Mutating a nanobody against a Streptomyces ABM domain

The surface that the nanobody covers is built from a helical stretch, neighbouring β-strands and a loop, and it mixes hydrophobic with charged side chains. It belongs to an ABM domain-containing protein from an unclassified Streptomyces.

Target sequence: MALAGGNRKTLGFSYSTTWEVHVPVLILFRWKGDPDQLIAAYDKELRHPSPREQPRRISHTCAKTRDGMVVVDVWESEEDFRAMMENPAFQQNLREAGTPKPDSVEVLPVHASIP

Starting nanobody: QVQLVESGGGLVQAGGSLRLSCAASGNISNIYRVGWYRQTPGSQRELVATIFLVKNSPAGNTNYVDSVKGRFTISGDNAKNTVYLQMSSLKPEDTAVYYCNLKELMGSGGDDYDYWGQGTQVTVSS

Computed backbone of the complex, before any changes:
Amino acid sequence: MALAGGNRKTLGFSYSTTWEVHVPVLILFRWKGDPDQLIAAYDKELRHPSPREQPRRISHTCAKTRDGMVVVDVWESEEDFRAMMENPAFQQNLREAGTPKPDSVEVLPVHASIP
Amino acid sequence: QVQLVESGGGLVQAGGSLRLSCAASGNISNIYRVGWYRQTPGSQRELVATIFLVKNSPAGNTNYVDSVKGRFTISGDNAKNTVYLQMSSLKPEDTAVYYCNLKELMGSGGDDYDYWGQGTQVTVSS
């Protein structure tokens, strides 16, 4: 990249030489189990004070499925999602709530989002 | 529950290369972070590099301390539950015990979410 090793500077122009594109990411969490029990646990977790209000989280959606529960998050970037996941207060809240481990997690770049 | 085993350390001449491996076994969370740290006698462990990992997805963001940028590369192989640190252009000041650390980032409230290996010695002679 140009800023540290690729900033082109010799002409007196100021450039941003960063070509990294921060695209939104979709995080798909799935749990398998009794859907009603999973939803009840999810509702219990929402009652705790937490840093769940995340200004860089674009959306959070939870749905019951036939054999469990799914949560879909959209974040402004994977870096923002990673920062929240590594936040000690967030991690402590997960431990205190006893949040079950998801059976799968996918991190996917958003291709398109239509309101 | 998660065990980490480092390997690949040894004695190497300045300017040389080594590849460290951190093999993880046990029931690892779907989202986790692996970091390489290093320590010299009498000092605190210093973070060297990190990688964010999700099972069955491409490896996520990497980060490096400035002193190793351009010389070290961290990478992951989710199929083998193994993380690597490729070290190139080694300098005598890279001499240290290197530790891998795994932090589970989506757990069910247990206390065992932060795991350390026992370390592997890297010695760079001038």

Every structure here is computed, and every gain, loss or tie is likewise an estimate and not a measurement. Residues are numbered sequentially along each chain, without an antibody numbering scheme. Mutations are always in the nanobody, and each design is made from and compared with the reference, the best design so far.

Design 1. Arg33Ser in CDR1 and Ser108Gly in CDR3 are applied to the starting nanobody. Arg33 lies at the edge of target Arg82 and Glu86, while Ser108 grazes target Thr99 and Lys101. The design is inferior by the score and is discarded. It cannot be placed on the target with confidence, and the faint original contacts do not explain why.

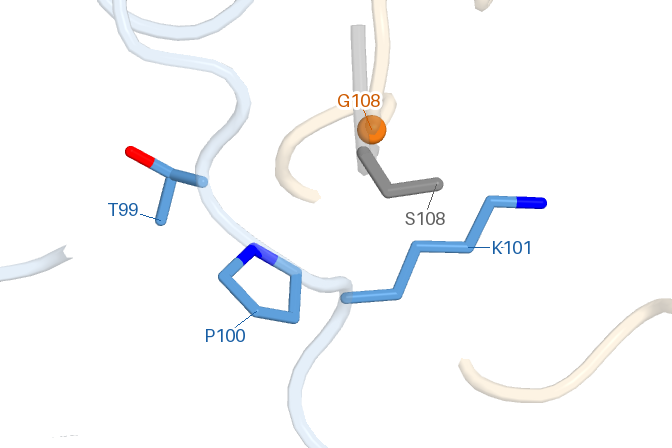
Ser108Gly near target Thr99, Pro100 and Lys101, with the old side chain gray, the new one orange and target residues blue. Each close-up shows one of several predicted models, with close polar atoms joined by dashes; the text goes by what most predictions agree on, which may be fewer bonds.

Design 2. Asn30Pro changes a CDR1 residue that hydrogen-bonds to the backbone of target Pro102 and rests on Val105. Met106Phe changes a CDR3 residue lying against target Phe29, Trp31, Met85 and Pro102. By the score this design is far superior, and it becomes the reference. Pro30 trades the hydrogen bond for packing against target Pro102, Ser104 and Val105. Phe106 keeps the methionine's partners and adds target Phe90, Leu94 and Thr99. The ring probably fills this hydrophobic pocket better, and proline may stiffen CDR1, but their contributions cannot be separated.

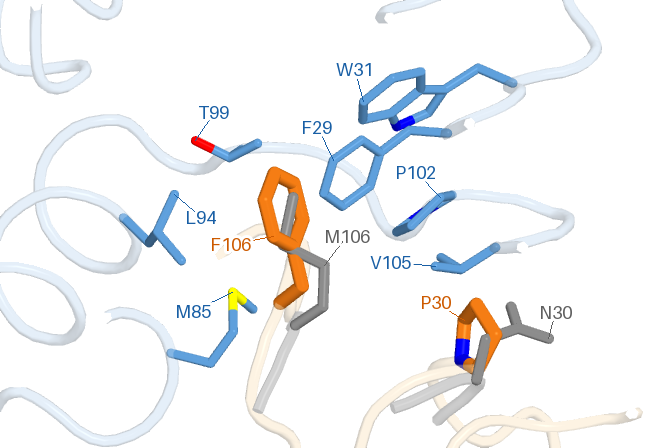
Met106Phe and Asn30Pro with target Phe29, Trp31, Met85, Leu94, Thr99, Pro102 and Val105.

Design 3. Ser29Lys in CDR1 and Glu104Asp in CDR3 both alter neighbours of target Lys101, which Ser29 touches and Glu104 holds in a salt bridge. The pair proves far inferior, so the reference stands. No reliable model of the complex emerges. The new lysine may repel target Lys101, or the shorter aspartate may fail to reach it.

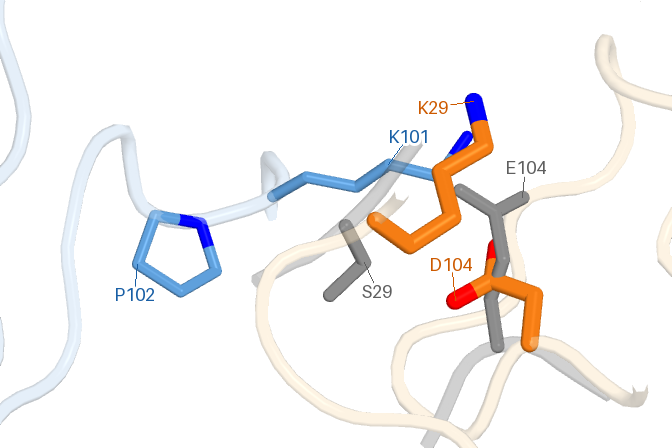
Ser29Lys and Glu104Asp beside target Lys101 and Pro102.

Design 4. Pro30Phe replaces the proline lying on target Pro102, Ser104 and Val105, while Phe106Met restores methionine in the hydrophobic pocket. The score rates the result far inferior, and neither mutation is kept. Phe30 contacts target Asp103, Ser104 and Val105 but leaves Pro102, and Met106 gives up target Phe90, Leu94 and Thr99. A less completely filled pocket is a plausible cause, though the CDR1 change may share the blame.

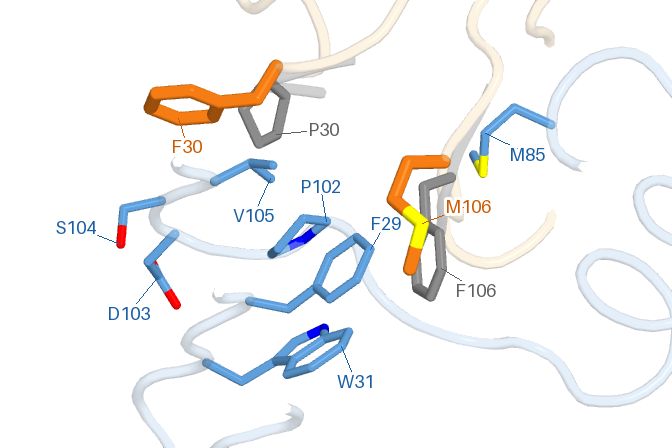
Phe106Met and Pro30Phe with target Phe29, Trp31, Met85 and Pro102 through Val105.

Design 5. Phe52Glu charges a CDR2 position that rests on Arg82, Met85 and Glu86 of the target helix. Gly107Asp adds a side chain to a CDR3 residue whose backbone hydrogen-bonds to that of target Lys101. This design is far inferior and is dropped. Glu52 forms a salt bridge with target Arg82 but abandons Met85 and Glu86, and the backbone of Asp107 bonds to target Gln91 instead. Nanobody Ile31, Asn61 and Tyr113 also lose helix contacts. The new ion pair seems too little to repay the lost packing.

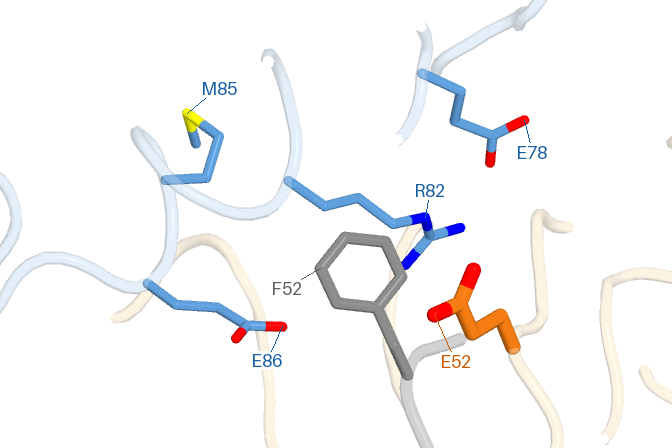
Phe52Glu with target Glu78, Arg82, Met85 and Glu86.

Design 6. Gly107Glu and Gly110Tyr replace CDR3 glycines, the first bonded to the backbone of target Lys101 and the second just brushing target Gly98. The outcome is far inferior by the score, leaving the reference in place. Glu107 loses the backbone bond, Tyr110 finds no lasting partner, and nanobody Arg33 loses a salt bridge to target Glu86. Glycine permits backbone angles that other residues resist, and this loop may depend on them.

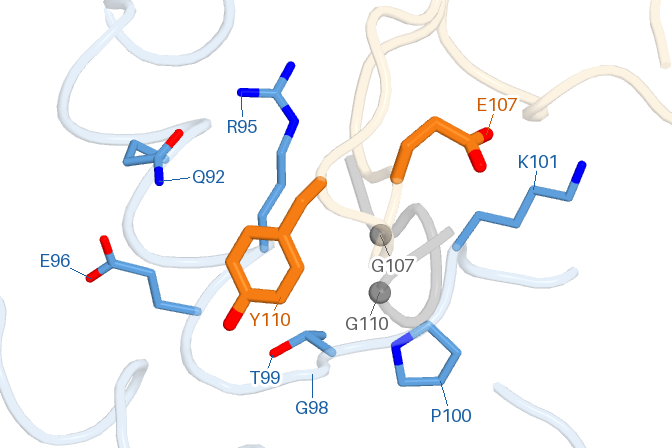
Gly107Glu and Gly110Tyr near target Gln92, Arg95, Glu96 and Gly98 through Lys101.

Design 7. Phe106Trp, on its own, enlarges the ring that sits among target Phe29, Trp31, Met85, Phe90, Leu94, Thr99 and Pro102. The design is inferior, and phenylalanine stays. Trp106 hydrogen-bonds to the backbone at target Thr99 and Pro100, but it loses Phe90, the nanobody shifts, and its Pro30 leaves target Ser104. The indole appears too bulky to fit without disturbing the surrounding interface.

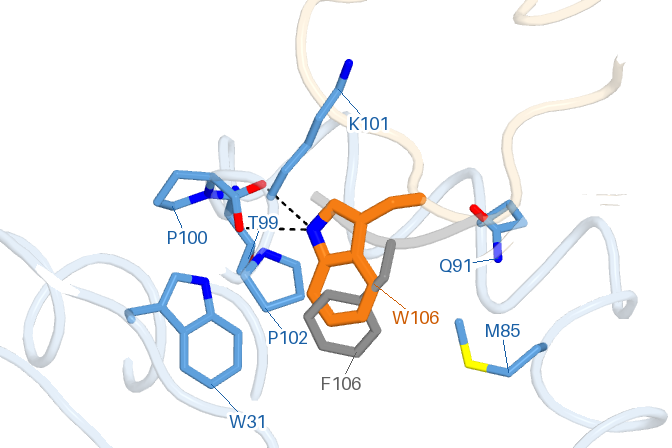
Phe106Trp with target Trp31, Met85, Gln91 and Thr99 through Pro102.

Design 8. Ser57Lys lengthens a CDR2 residue that only skims target Val107. The mutant is superior by the score and takes over as the reference. Lys57 forms a salt bridge with target Glu78 and lies against Val107. Lysine probably suits this spot because its hydrocarbon stem can cover the valine while its charged tip reaches the acid.

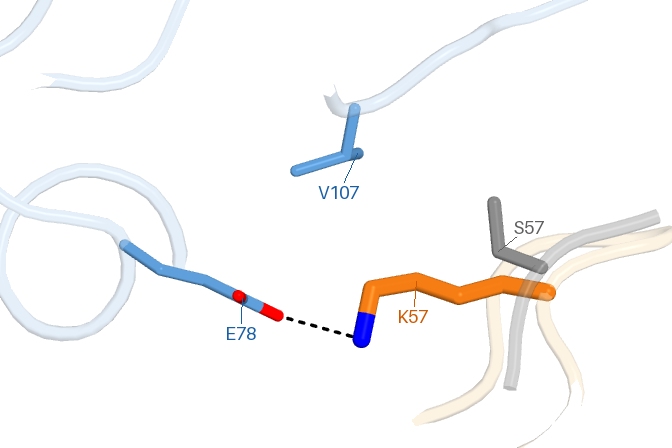
Ser57Lys with target Glu78 and Val107.

Design 9. Lys57Ala shortens the side chain that spans target Glu78 and Val107, and Asp111Asn neutralizes a CDR3 residue with no regular target partner. Together they are far inferior, and both are rejected. Neither new residue holds a contact. Nanobody Phe52 also loses target Met85 and Glu86, and Phe106 loses target Phe90. Removal of the lysine is the likelier cause, although an indirect effect of Asn111 remains possible.

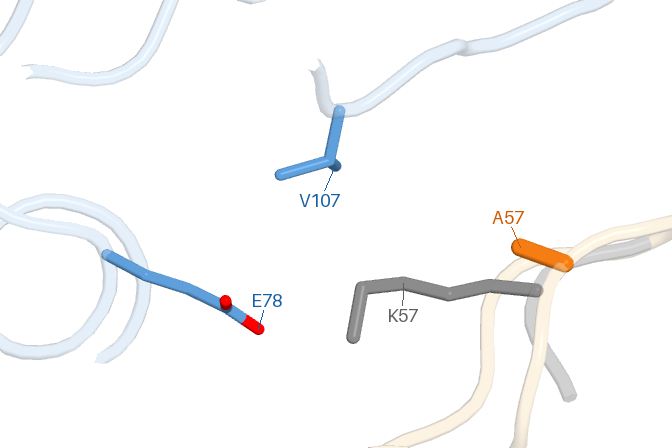
Lys57Ala with target Glu78 and Val107.

Design 10. Val54Ile adds a methylene group to a CDR2 residue resting on target Val105 and Val107. The score finds the two designs about equal, so the reference keeps valine. Ile54 retains target Val105 but not Val107. This strand surface seems to accept either branched hydrophobic residue.

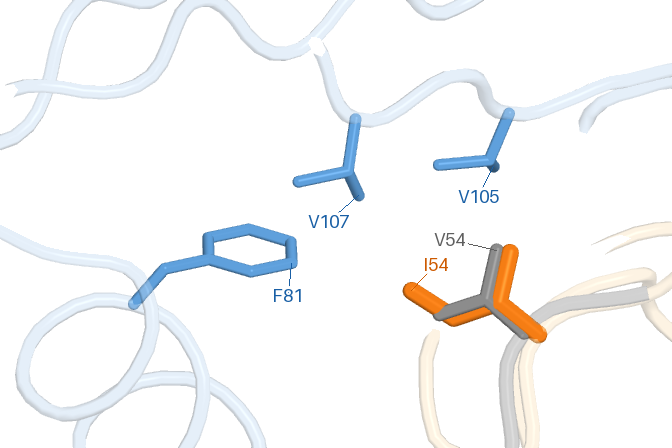
Val54Ile with target Phe81, Val105 and Val107.

Design 11. Asn27Ile changes a CDR1 residue whose backbone hydrogen-bonds to target Lys101, and Lys55Gly strips a CDR2 residue that hardly meets target Val105. The combination is far inferior by the score and is set aside. Ile27 makes no persistent contact, Gly55 stays marginal, and nanobody Lys57 loses target Glu78 and Val107. Nanobody Thr50, Phe52 and Asn61 pick up other helix contacts, suggesting a rearrangement of CDR2 that does not make up for the losses.

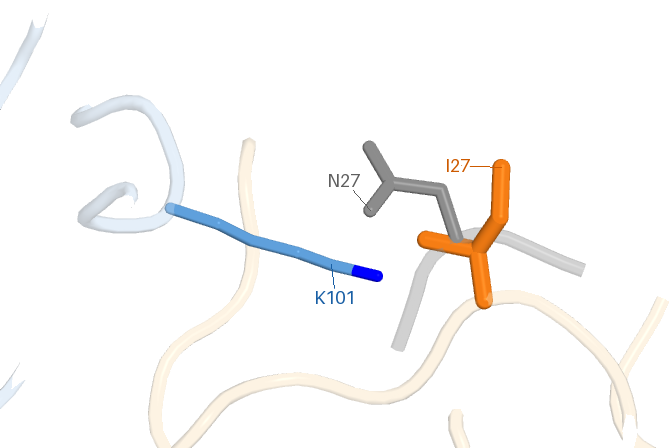
Asn27Ile beside target Lys101.

Design 12. Val54Thr puts a hydroxyl into the residue covering target Val105 and Val107, while Phe106Leu makes the pocket residue aliphatic. A far inferior design results, and the reference is unchanged. Thr54 scarcely reaches either valine, and nanobody Lys57 slips off target Val107. Leu106 keeps only target Phe29, Met85 and Pro102. Both mutations reduce hydrophobic contact, so either could be responsible.

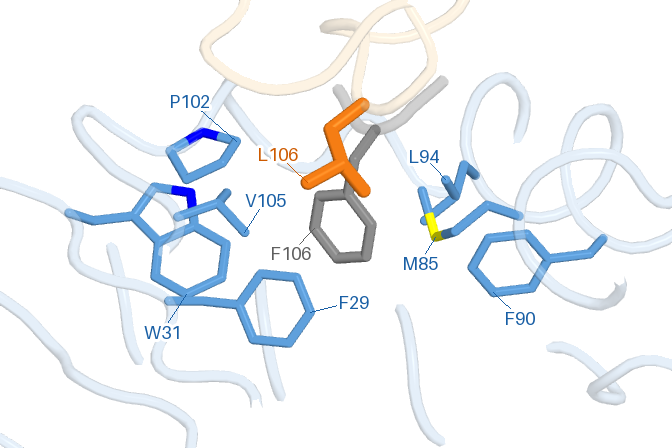
Phe106Leu with target Phe29, Trp31, Met85, Phe90, Leu94, Pro102 and Val105.

Design 13. Arg33Ile replaces a CDR1 residue that now just grazes target Glu86, and Phe106Ser removes the ring from the pocket. The score marks this design far inferior, and it goes no further. Ile33 settles against target Glu86, but Ser106 touches only target Pro102. A small polar residue leaves the pocket largely empty, which probably accounts for much of the decline.

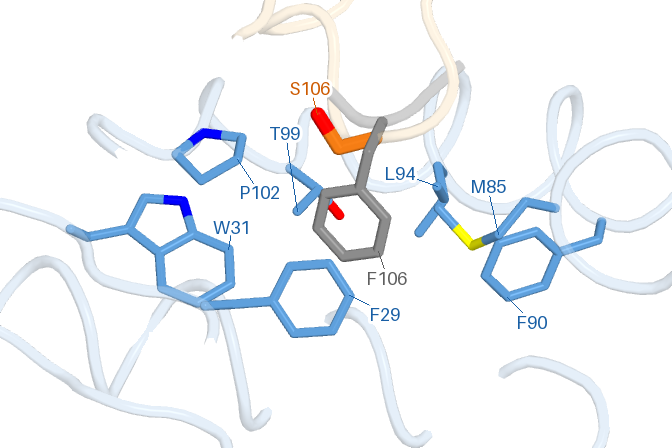
Phe106Ser with target Phe29, Trp31, Met85, Phe90, Leu94, Thr99 and Pro102.

Design 14. Phe52Trp alone enlarges the CDR2 ring lying on target Arg82, Met85 and Glu86. It is far inferior, so Phe52 remains. Trp52 gains a hydrogen bond to target Glu86 but loses Met85. Nanobody Ile31 also loses target Met85, and Val54 loses target Val105. As in design 5, a polar bond arrives while packing on the methionine disappears, which suggests that the packing matters more.

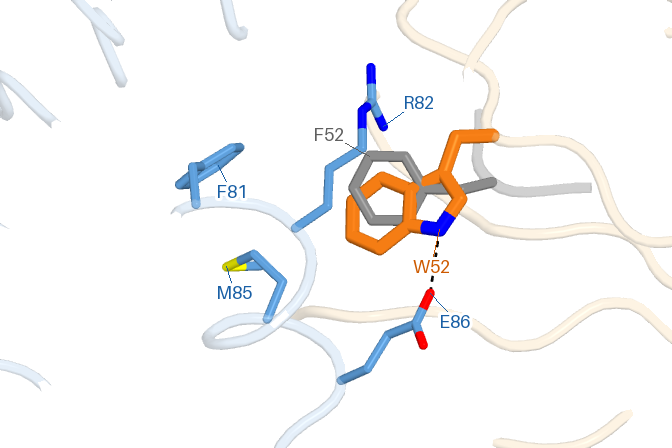
Phe52Trp with target Phe81, Arg82, Met85 and Glu86.

Design 15. Lys57Gly removes the side chain that meets target Glu78 and Val107, and Phe106Leu again puts leucine in the pocket. Compared with the reference, the design is far inferior and is not retained. Gly57 has no stable contact, and Leu106 again reaches only target Phe29, Met85 and Pro102. Nanobody Gly107 gains a backbone hydrogen bond with target Lys101, apparently too little to offset the losses at both sites.

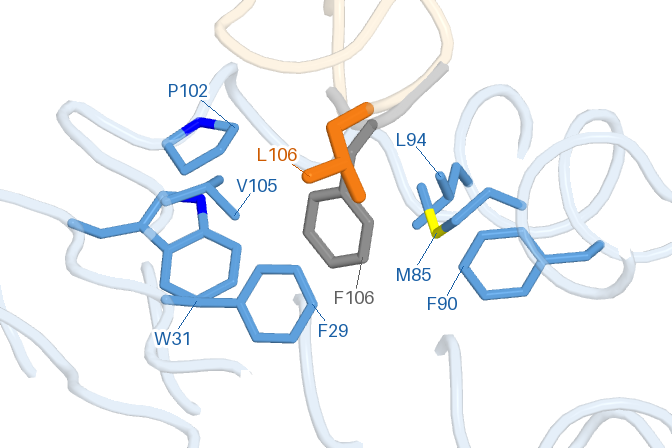
Phe106Leu, here accompanied by a mutation at position 57, with target Phe29, Trp31, Met85, Phe90, Leu94, Pro102 and Val105.

Design 16. Val54Ile returns to the position over target Val105 and Val107, now with Gly109Asp at a CDR3 residue on the fringe of target Thr99 and Lys101. This design is superior by the score and becomes the reference. Ile54 again rests on target Val105, while Asp109 forms a salt bridge with target Lys101. Since Val54Ile alone made no real difference in design 10, the added charge pair probably supplies the gain.

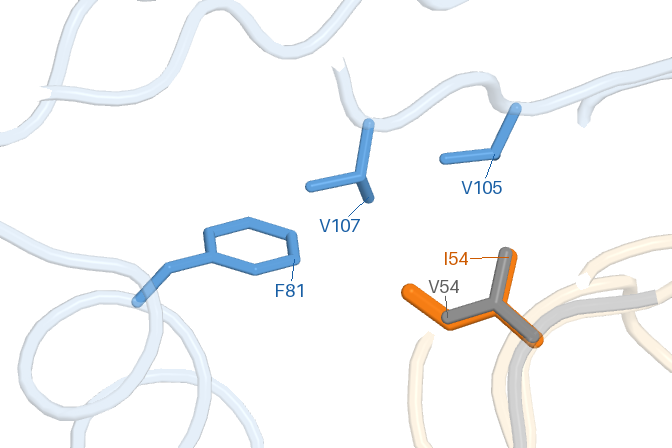
Val54Ile with target Phe81, Val105 and Val107.

Design 16 is the best overall, carrying Asn30Pro, Val54Ile, Ser57Lys, Met106Phe and Gly109Asp. It is far superior to the starting nanobody by the score, and its interface is predicted with confidence.

Final nanobody: QVQLVESGGGLVQAGGSLRLSCAASGNISPIYRVGWYRQTPGSQRELVATIFLIKNKPAGNTNYVDSVKGRFTISGDNAKNTVYLQMSSLKPEDTAVYYCNLKELFGSDGDDYDYWGQGTQVTVSS

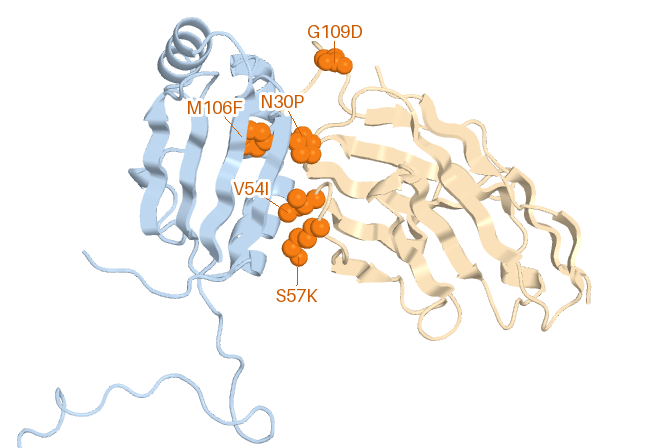
The final complex, with the target pale blue, the nanobody pale orange and side chains that differ from the start shown as orange spheres.

For this target, the predictions favor a closely fitted hydrophobic centre. Nanobody position 106 does best with phenylalanine in the pocket lined by target Phe29, Trp31, Met85, Phe90, Leu94 and Pro102. Position 52 likewise favors phenylalanine against the helix, beside Ile31, which also covers target Met85. Along the target strand around Val105, the preferred designs place proline at 30 and valine or isoleucine at 54.

Around that centre, the predictions favor complementary charges: lysine at 57 for target Glu78, and glutamate at 104 with aspartate at 109 for target Lys101. They argue against tryptophan at 52 or 106, and against trading hydrophobic packing for a new polar bond. Smaller residues at 57 or 106, acids in place of Gly107, and lysine at 29 also look best avoided, although each of these was introduced only alongside another mutation.